Researcher: The target is a bacterial DUF2853 domain-containing protein: MGKRDELIAQYADDLKNKCGMTPDMDLLTKVTIGCGPAIYNADASTVAGSQPAELETVKENFLIKKLGLKDGPELMDAIHSVIETYGKSERNKYRAVVYYMLTKHFGKESVYN

The starting minibinder is: SMTEEEFEAAAEFLQDINKDTPPGRILMRNFARMSRAEQEKILRKVVRDFPDYMEEFERRYGIKIPQ

Predicted complex (target, then binder):
């Protein structure tokens, strides 16, 4: 079992036990692959929810560039909602989990087809 | 462990595939501060978990990274 499979198992556990979602393992795997080698470094693989620059990066790099969404207040509203859901029980939030939840929120699973 | 030629090629390749995103740039900043042993661990994980990168690396450099 490679390190990526171990990380995906951790992400699935967070989705289920911290975010209250039943993980779609196919989508989660694709989201994790899309994050690339950054998943192997703690700083690069997490989102600091209390730092506005980190959240702006999620909006610009992921929601707008990757998911193709138009900029608007709903983008940051969704990011804050996802961070709040995850942060009830976790200080460090995995980027792949945040991206998975945002993909579901906006119905953009087809980007990973 | 990797030879110096293997390491230099693999590190250049890792930089190239990560330069265009903020998370990739964070990885590369932290990579530069790691010990050689930790750097080699990262490079091996990339080739194990991302075979398309391994194929492209071998094509570009003519080198196979040990597992």
């Amino acid at each position: 079992m490679g390190k990526r499979d171990e990380l995906i198992a951790q992400y699935a556990d967070d989705l289920k036990n911290k975010c209250g979602m039943t993980p779609d393992m196919d989508l989660l795997t694709k989201v994790t692959i899309g994050c690339g080698p950054a998943i192997y470094n703690a700083d690069a693989s997490t989102v600091a929810g209390s730092q506005p620059a980190e959240l702006e990066t999620v909006k610009e790099n992921f929601l707008i560039k990757k998911l193709g969404l138009k900029d608007g207040p709903e983008l940051m509203d969704a990011i804050h909602s996802v961070i709040e859901t995850y942060g009830k029980s976790e200080r460090n939030k995995y980027r792949a989990v945040v991206y998975y939840m945002l993909t579901k929120h906006f119905g953009k699973e087809s980007v990973y087809n | 462990s990797m030879t110096e030629e293997e390491f230099e090629a693999a590190a250049e390749f890792l930089q190239d595939i990560n330069k265009d995103t903020p998370p990739g740039r964070i990885l590369m900043r932290n990579f530069a501060r790691m010990s050689r042993a930790e750097q080699e661990k990262i490079l091996r994980k990339v080739v194990r978990d991302f075979p398309d990168y391994m194929e492209e690396f071998e094509r570009r450099y003519g080198i196979k990274i040990p597992q």

Modeller: None of these binders has been made or tested; all structures and binding effects are computed.

Researcher: How does E8R+D52E affect the binder's affinity for the target?

Modeller: Predicted affinity increases, and this candidate becomes the parent sequence, the baseline for further replacements. Binder position 8, in helix 1, has no stable target contact before or after. In helix 4, E52 grazes target R4 and I33, whereas D52 makes no lasting contact. The longer acid may reach the arginine's positive charge more easily, but neither replacement can be credited alone.

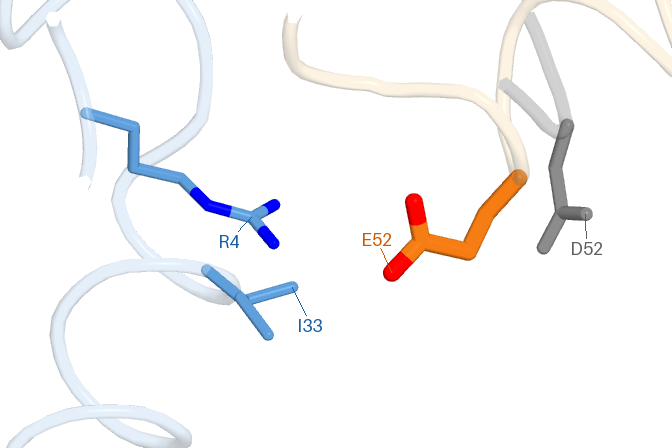
Binder D52E near target R4 and I33, with the old side chain gray, the new one orange and target residues blue. Here and below, any dashes link polar atoms that lie close in one sampled model; the description keeps to bonds found in a majority of the models.

Researcher: Is K45N deleterious to binding, or not?

Modeller: It is predicted to be highly advantageous, and it joins the parent sequence. Both side chains rest against target K3 and Y40 from helix 3, and the backbone of N45 adds a hydrogen bond to Y40. Binder R48 also gains contact with target G2. Removing a positive charge beside target K3 plausibly relieves repulsion.

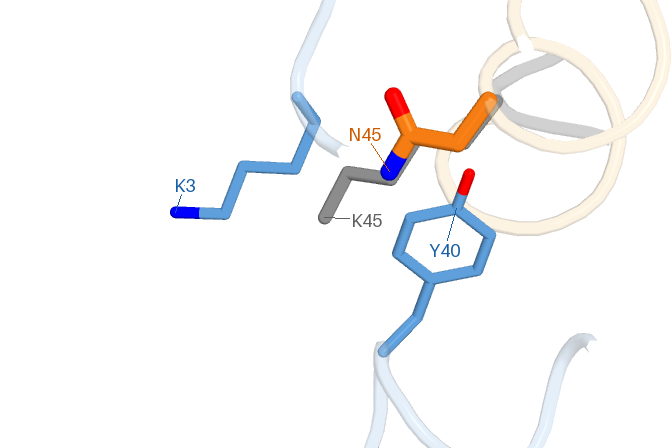
Binder K45N beside target K3 and Y40.

Researcher: Does N30F retain, exceed or fall short of the parent sequence's binding?

Modeller: It falls short in the prediction, so N30 stays. This helix 2 asparagine hydrogen-bonds to target N41 and D43. Phenylalanine lies against both but cannot form those bonds, a loss that new contacts elsewhere apparently fail to offset.

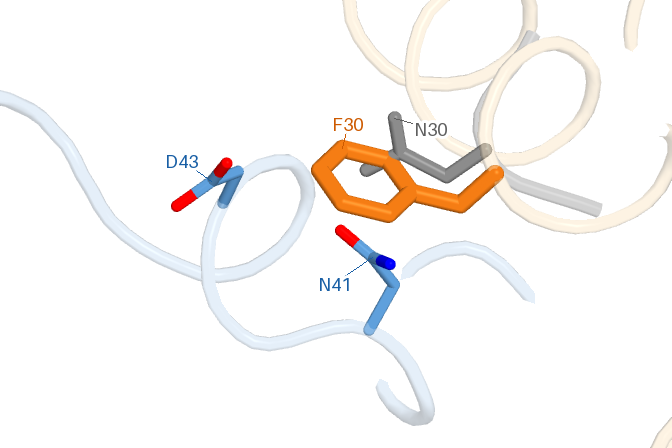
Binder N30F with target N41 and D43.

Researcher: Briefly, how does I17V change binding?

Modeller: It leaves predicted binding as is, and is not adopted. I17, in helix 1, touches target P37, while the shorter valine has no stable contact, suggesting that this touch contributes little.

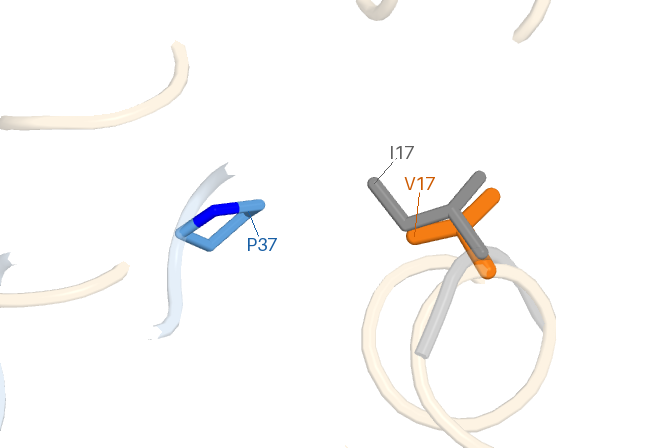
Binder I17V near target P37.

Researcher: Does the N45W candidate bind more tightly or more loosely than the parent sequence?

Modeller: Neither; it is expected to bind about as well, and N45 stays. Tryptophan still lies against target K3 and Y40, without the backbone hydrogen bond. Since two very different neutral residues serve equally, the earlier gain probably comes from losing the lysine.

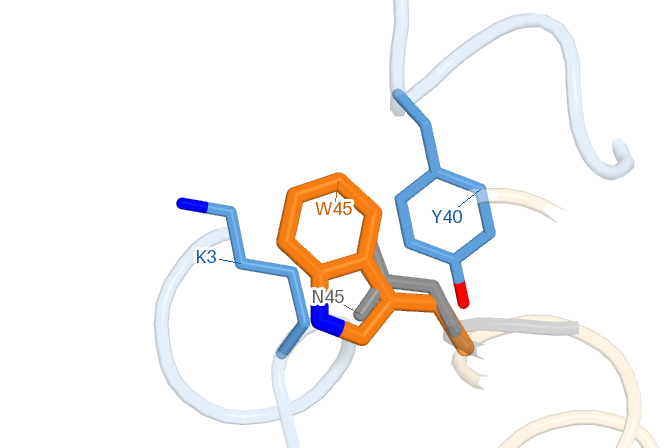
Binder N45W beside target K3 and Y40.

Researcher: What does L27K+R48K do to affinity?

Modeller: Predicted affinity decreases sharply, and both are discarded. In the parent sequence, L27 of helix 2 nestles against target P37, A38 and N41, while R48 of helix 3 meets target G2. The candidate cannot be placed reliably on the target, so its contacts are unknown. Putting a charge on the nonpolar proline and alanine is a plausible cause, though the two replacements are not separated.

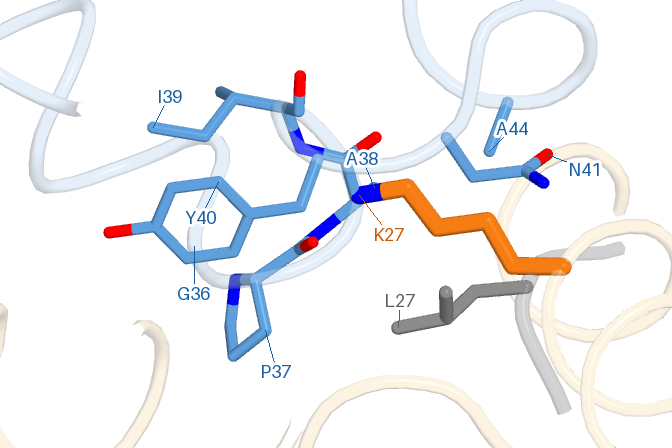
Binder L27K, overlaid on the parent sequence's pose, with target P37, A38 and N41.

Researcher: Is I26M deleterious, advantageous or neutral?

Modeller: It is predicted to be neutral, so I26 remains. Either side chain sits against target D43 and A44 from helix 2, suggesting some latitude in hydrophobic shape here.

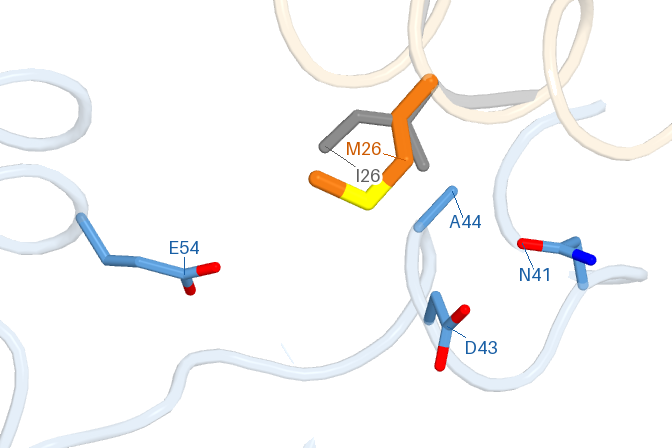
Binder I26M with target N41, D43, A44 and E54.

Researcher: Does R48I+D49R match, exceed or fall short of the parent sequence?

Modeller: Its computed binding falls far short, and it is dropped. Binder position 48 loses its contact with target G2. Binder D49, in helix 3, fits against target G2, R4 and Y40, hydrogen-bonding to R4 and Y40, whereas R49 only brushes those two. A long, positive side chain probably suits this basic region poorly, although both replacements may contribute.

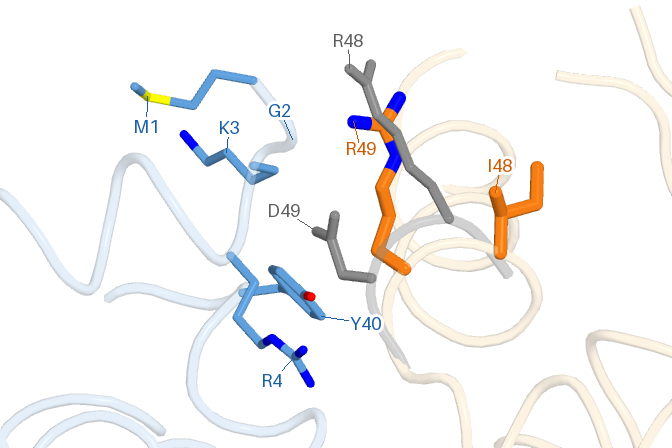
Binder R48I+D49R with target G2, K3, R4 and Y40.

Researcher: How does Y53I change binding?

Modeller: It boosts predicted binding and enters the parent sequence. Tyrosine and isoleucine both lean on target P37 from helix 4, so the contacts do not explain the gain.

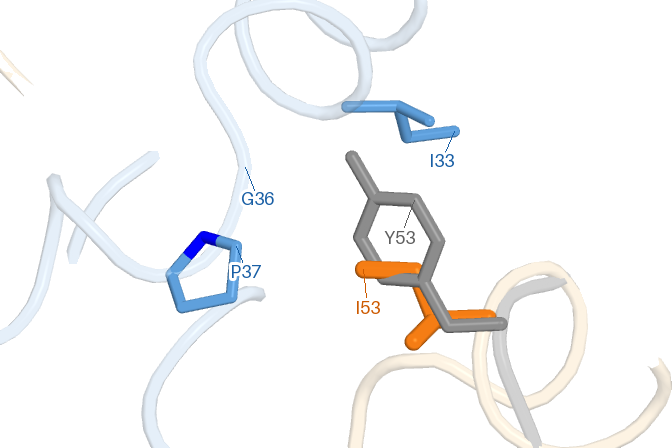
Binder Y53I near target I33, G36 and P37.

Researcher: Is binding tighter or looser with P23L+M34D?

Modeller: Much looser, as modelled, so neither is kept. In helix 2, P23 touches target R95, and leucine extends this to target A38 and A44. In the following loop, M34 skims target N41, while D34 has no stable contact. Binder F50 also trades target R4 for P37. These contacts do not clearly explain the drop; losing the proline or the hydrophobic methionine might disturb the binder's shape.

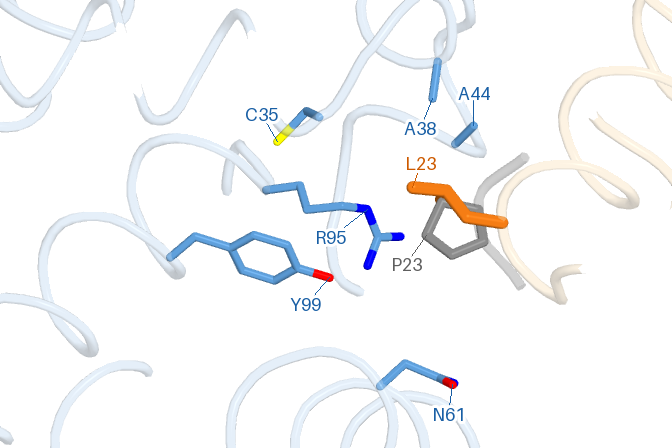
Binder P23L with target A38, A44 and R95.

Researcher: What is the effect of L14V+N18Q on affinity?

Modeller: Predicted affinity decreases, and the parent sequence stands. Within helix 1, valine loses the contact L14 makes with target P37, while glutamine settles against that proline, which N18 only grazes. The lost leucine contact may outweigh the new one, but either replacement could be responsible.

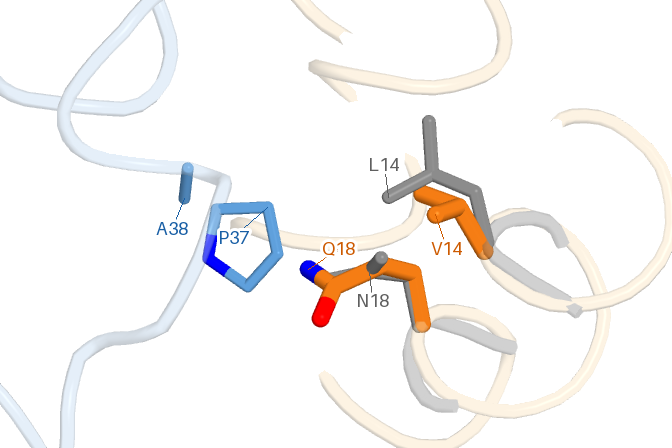
Binder L14V+N18Q near target P37 and A38.

Researcher: Does R48S harm binding, or not?

Modeller: It is neutral in the prediction, and R48 stays. Serine gives up the contact with target G2 at no evident cost. That points toward L27K and D49R as the likelier causes of the losses in their respective pairs.

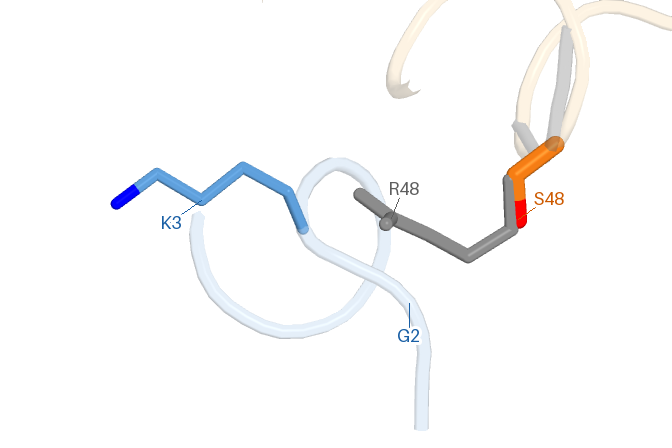
Binder R48S near target G2 and K3.

Researcher: Does N18S+I42L retain, exceed or fall short of the parent sequence's binding?

Modeller: It is predicted to retain it, and is not carried forward. Binder position 18 loses its faint touch on target P37, while position 42, in helix 3, goes from grazing target Y40 to resting against it. Both effects may be small, or they may cancel.

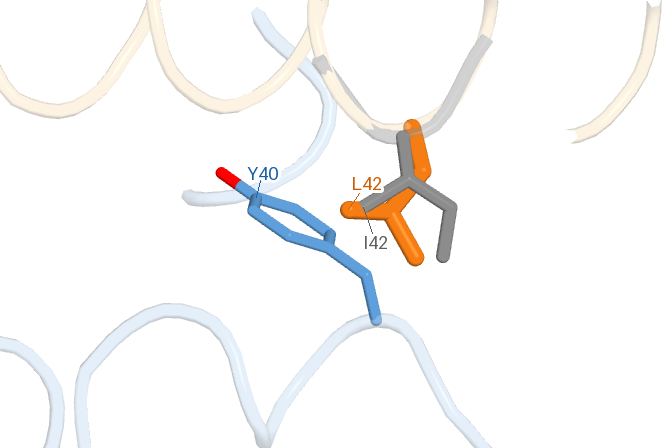
Binder I42L beside target Y40.

Researcher: In short, what does N30S do to binding?

Modeller: It erodes predicted binding, so N30 remains. Serine keeps the hydrogen bond to target N41 but loses the one to target D43. Together with the phenylalanine result, this suggests that the position needs a polar group long enough to bridge both.

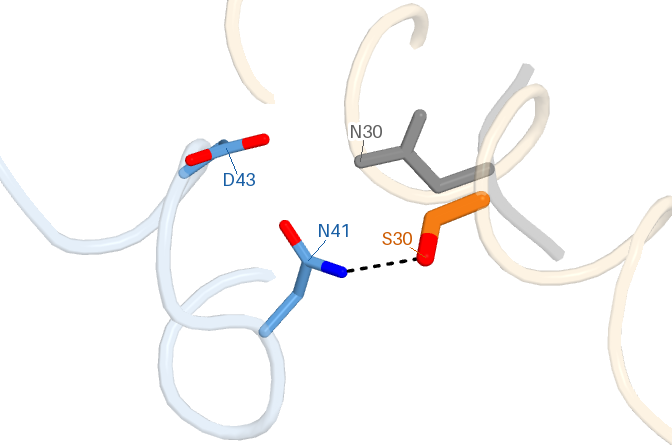
Binder N30S with target N41 and D43.

Researcher: Does D49Q make the binder hold more tightly or more loosely?

Modeller: Far more loosely, by prediction, and it is set aside. In the parent sequence, D49 hydrogen-bonds to the backbone of target K3 and R4 and to target Y40. Glutamine loses those bonds, keeping only the one from its own backbone to target R4. Extra length and lost charge could both matter.

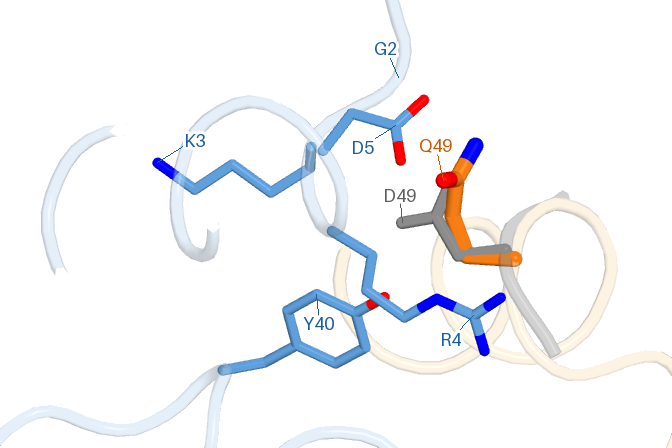
Binder D49Q with target G2, K3, R4 and Y40.

Researcher: How does affinity respond to L14V+D49S?

Modeller: Computed affinity decreases greatly, so the parent sequence is unchanged. L14 normally meets target P37, and D49 bonds to target K3, R4 and Y40. No dependable arrangement of the complex emerges to show what valine and serine do instead. Serine is probably a poor stand-in for the carboxylate, but L14V may contribute too.

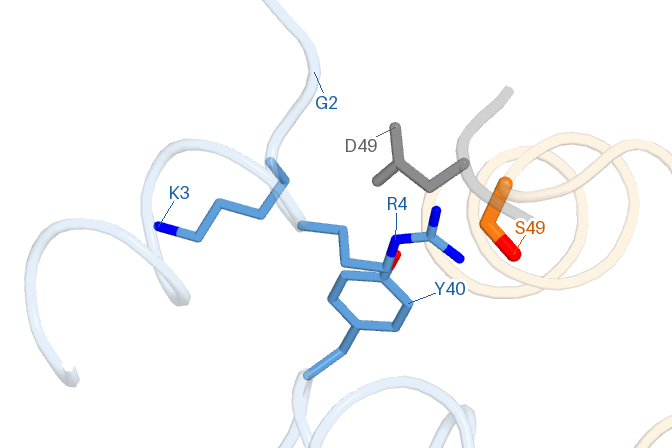
Binder D49S, overlaid on the parent sequence's pose, with target G2, K3, R4 and Y40.

Researcher: Is D49N deleterious, neutral or advantageous?

Modeller: It is predicted to be strongly deleterious, and D49 stays. Asparagine still bonds to the backbone of target K3, but loses the bonds to target Y40 and the backbone of target R4. It is nearly the size of aspartate, so the charged carboxylate, with both oxygens accepting hydrogen bonds, appears to be what matters.

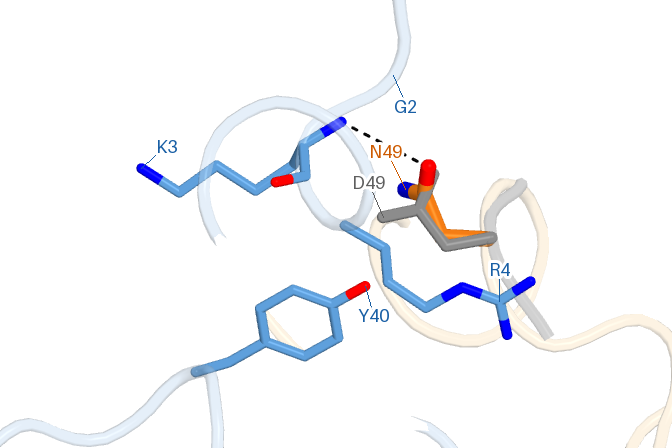
Binder D49N with target G2, K3, R4 and Y40.

Researcher: Which design is best overall?

Modeller: The one carrying E8R+K45N+D52E+Y53I, predicted to bind far better than the start, with a confidently modelled interface: SMTEEEFRAAAEFLQDINKDTPPGRILMRNFARMSRAEQEKILRNVVRDFPEIMEEFERRYGIKIPQ

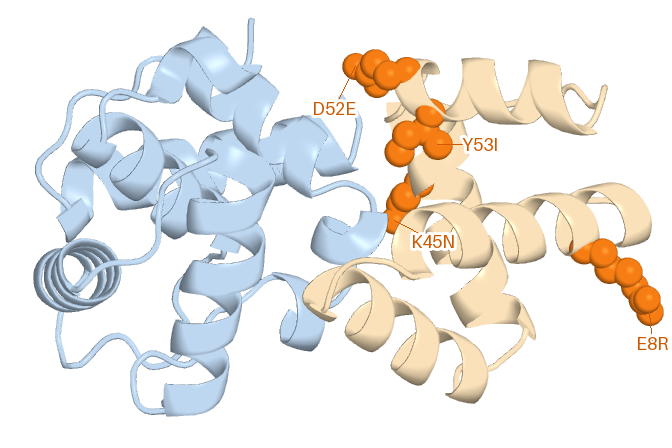
The final complex, with the target pale blue, the binder pale orange and the side chains from E8R+K45N+D52E+Y53I as orange spheres.

Researcher: What does this target want from a binder?

Modeller: The predictions most clearly favor aspartate at binder position 49, bonding to target Y40 and the backbone of target K3 and R4. They also favor asparagine at 30 to bridge target N41 and D43, and a neutral residue at 45 beside target K3.

Around target P37, the favored design places hydrophobic L14, L27, V46 and I53, with F50 covering target I33, G36, I39 and Y40, although only position 53 is varied alone. Binder E52 ends up in a salt bridge with target R4, but its separate value is unknown. Binder positions 17, 26 and 48 tolerate the single replacements tried.

The predictions argue against replacing D49, even with an amide, against lysine at 45, and against phenylalanine or serine at 30. Less certainly, because the evidence comes from pairs, they discourage a charge at 27, shortening L14, and disturbing P23 and M34.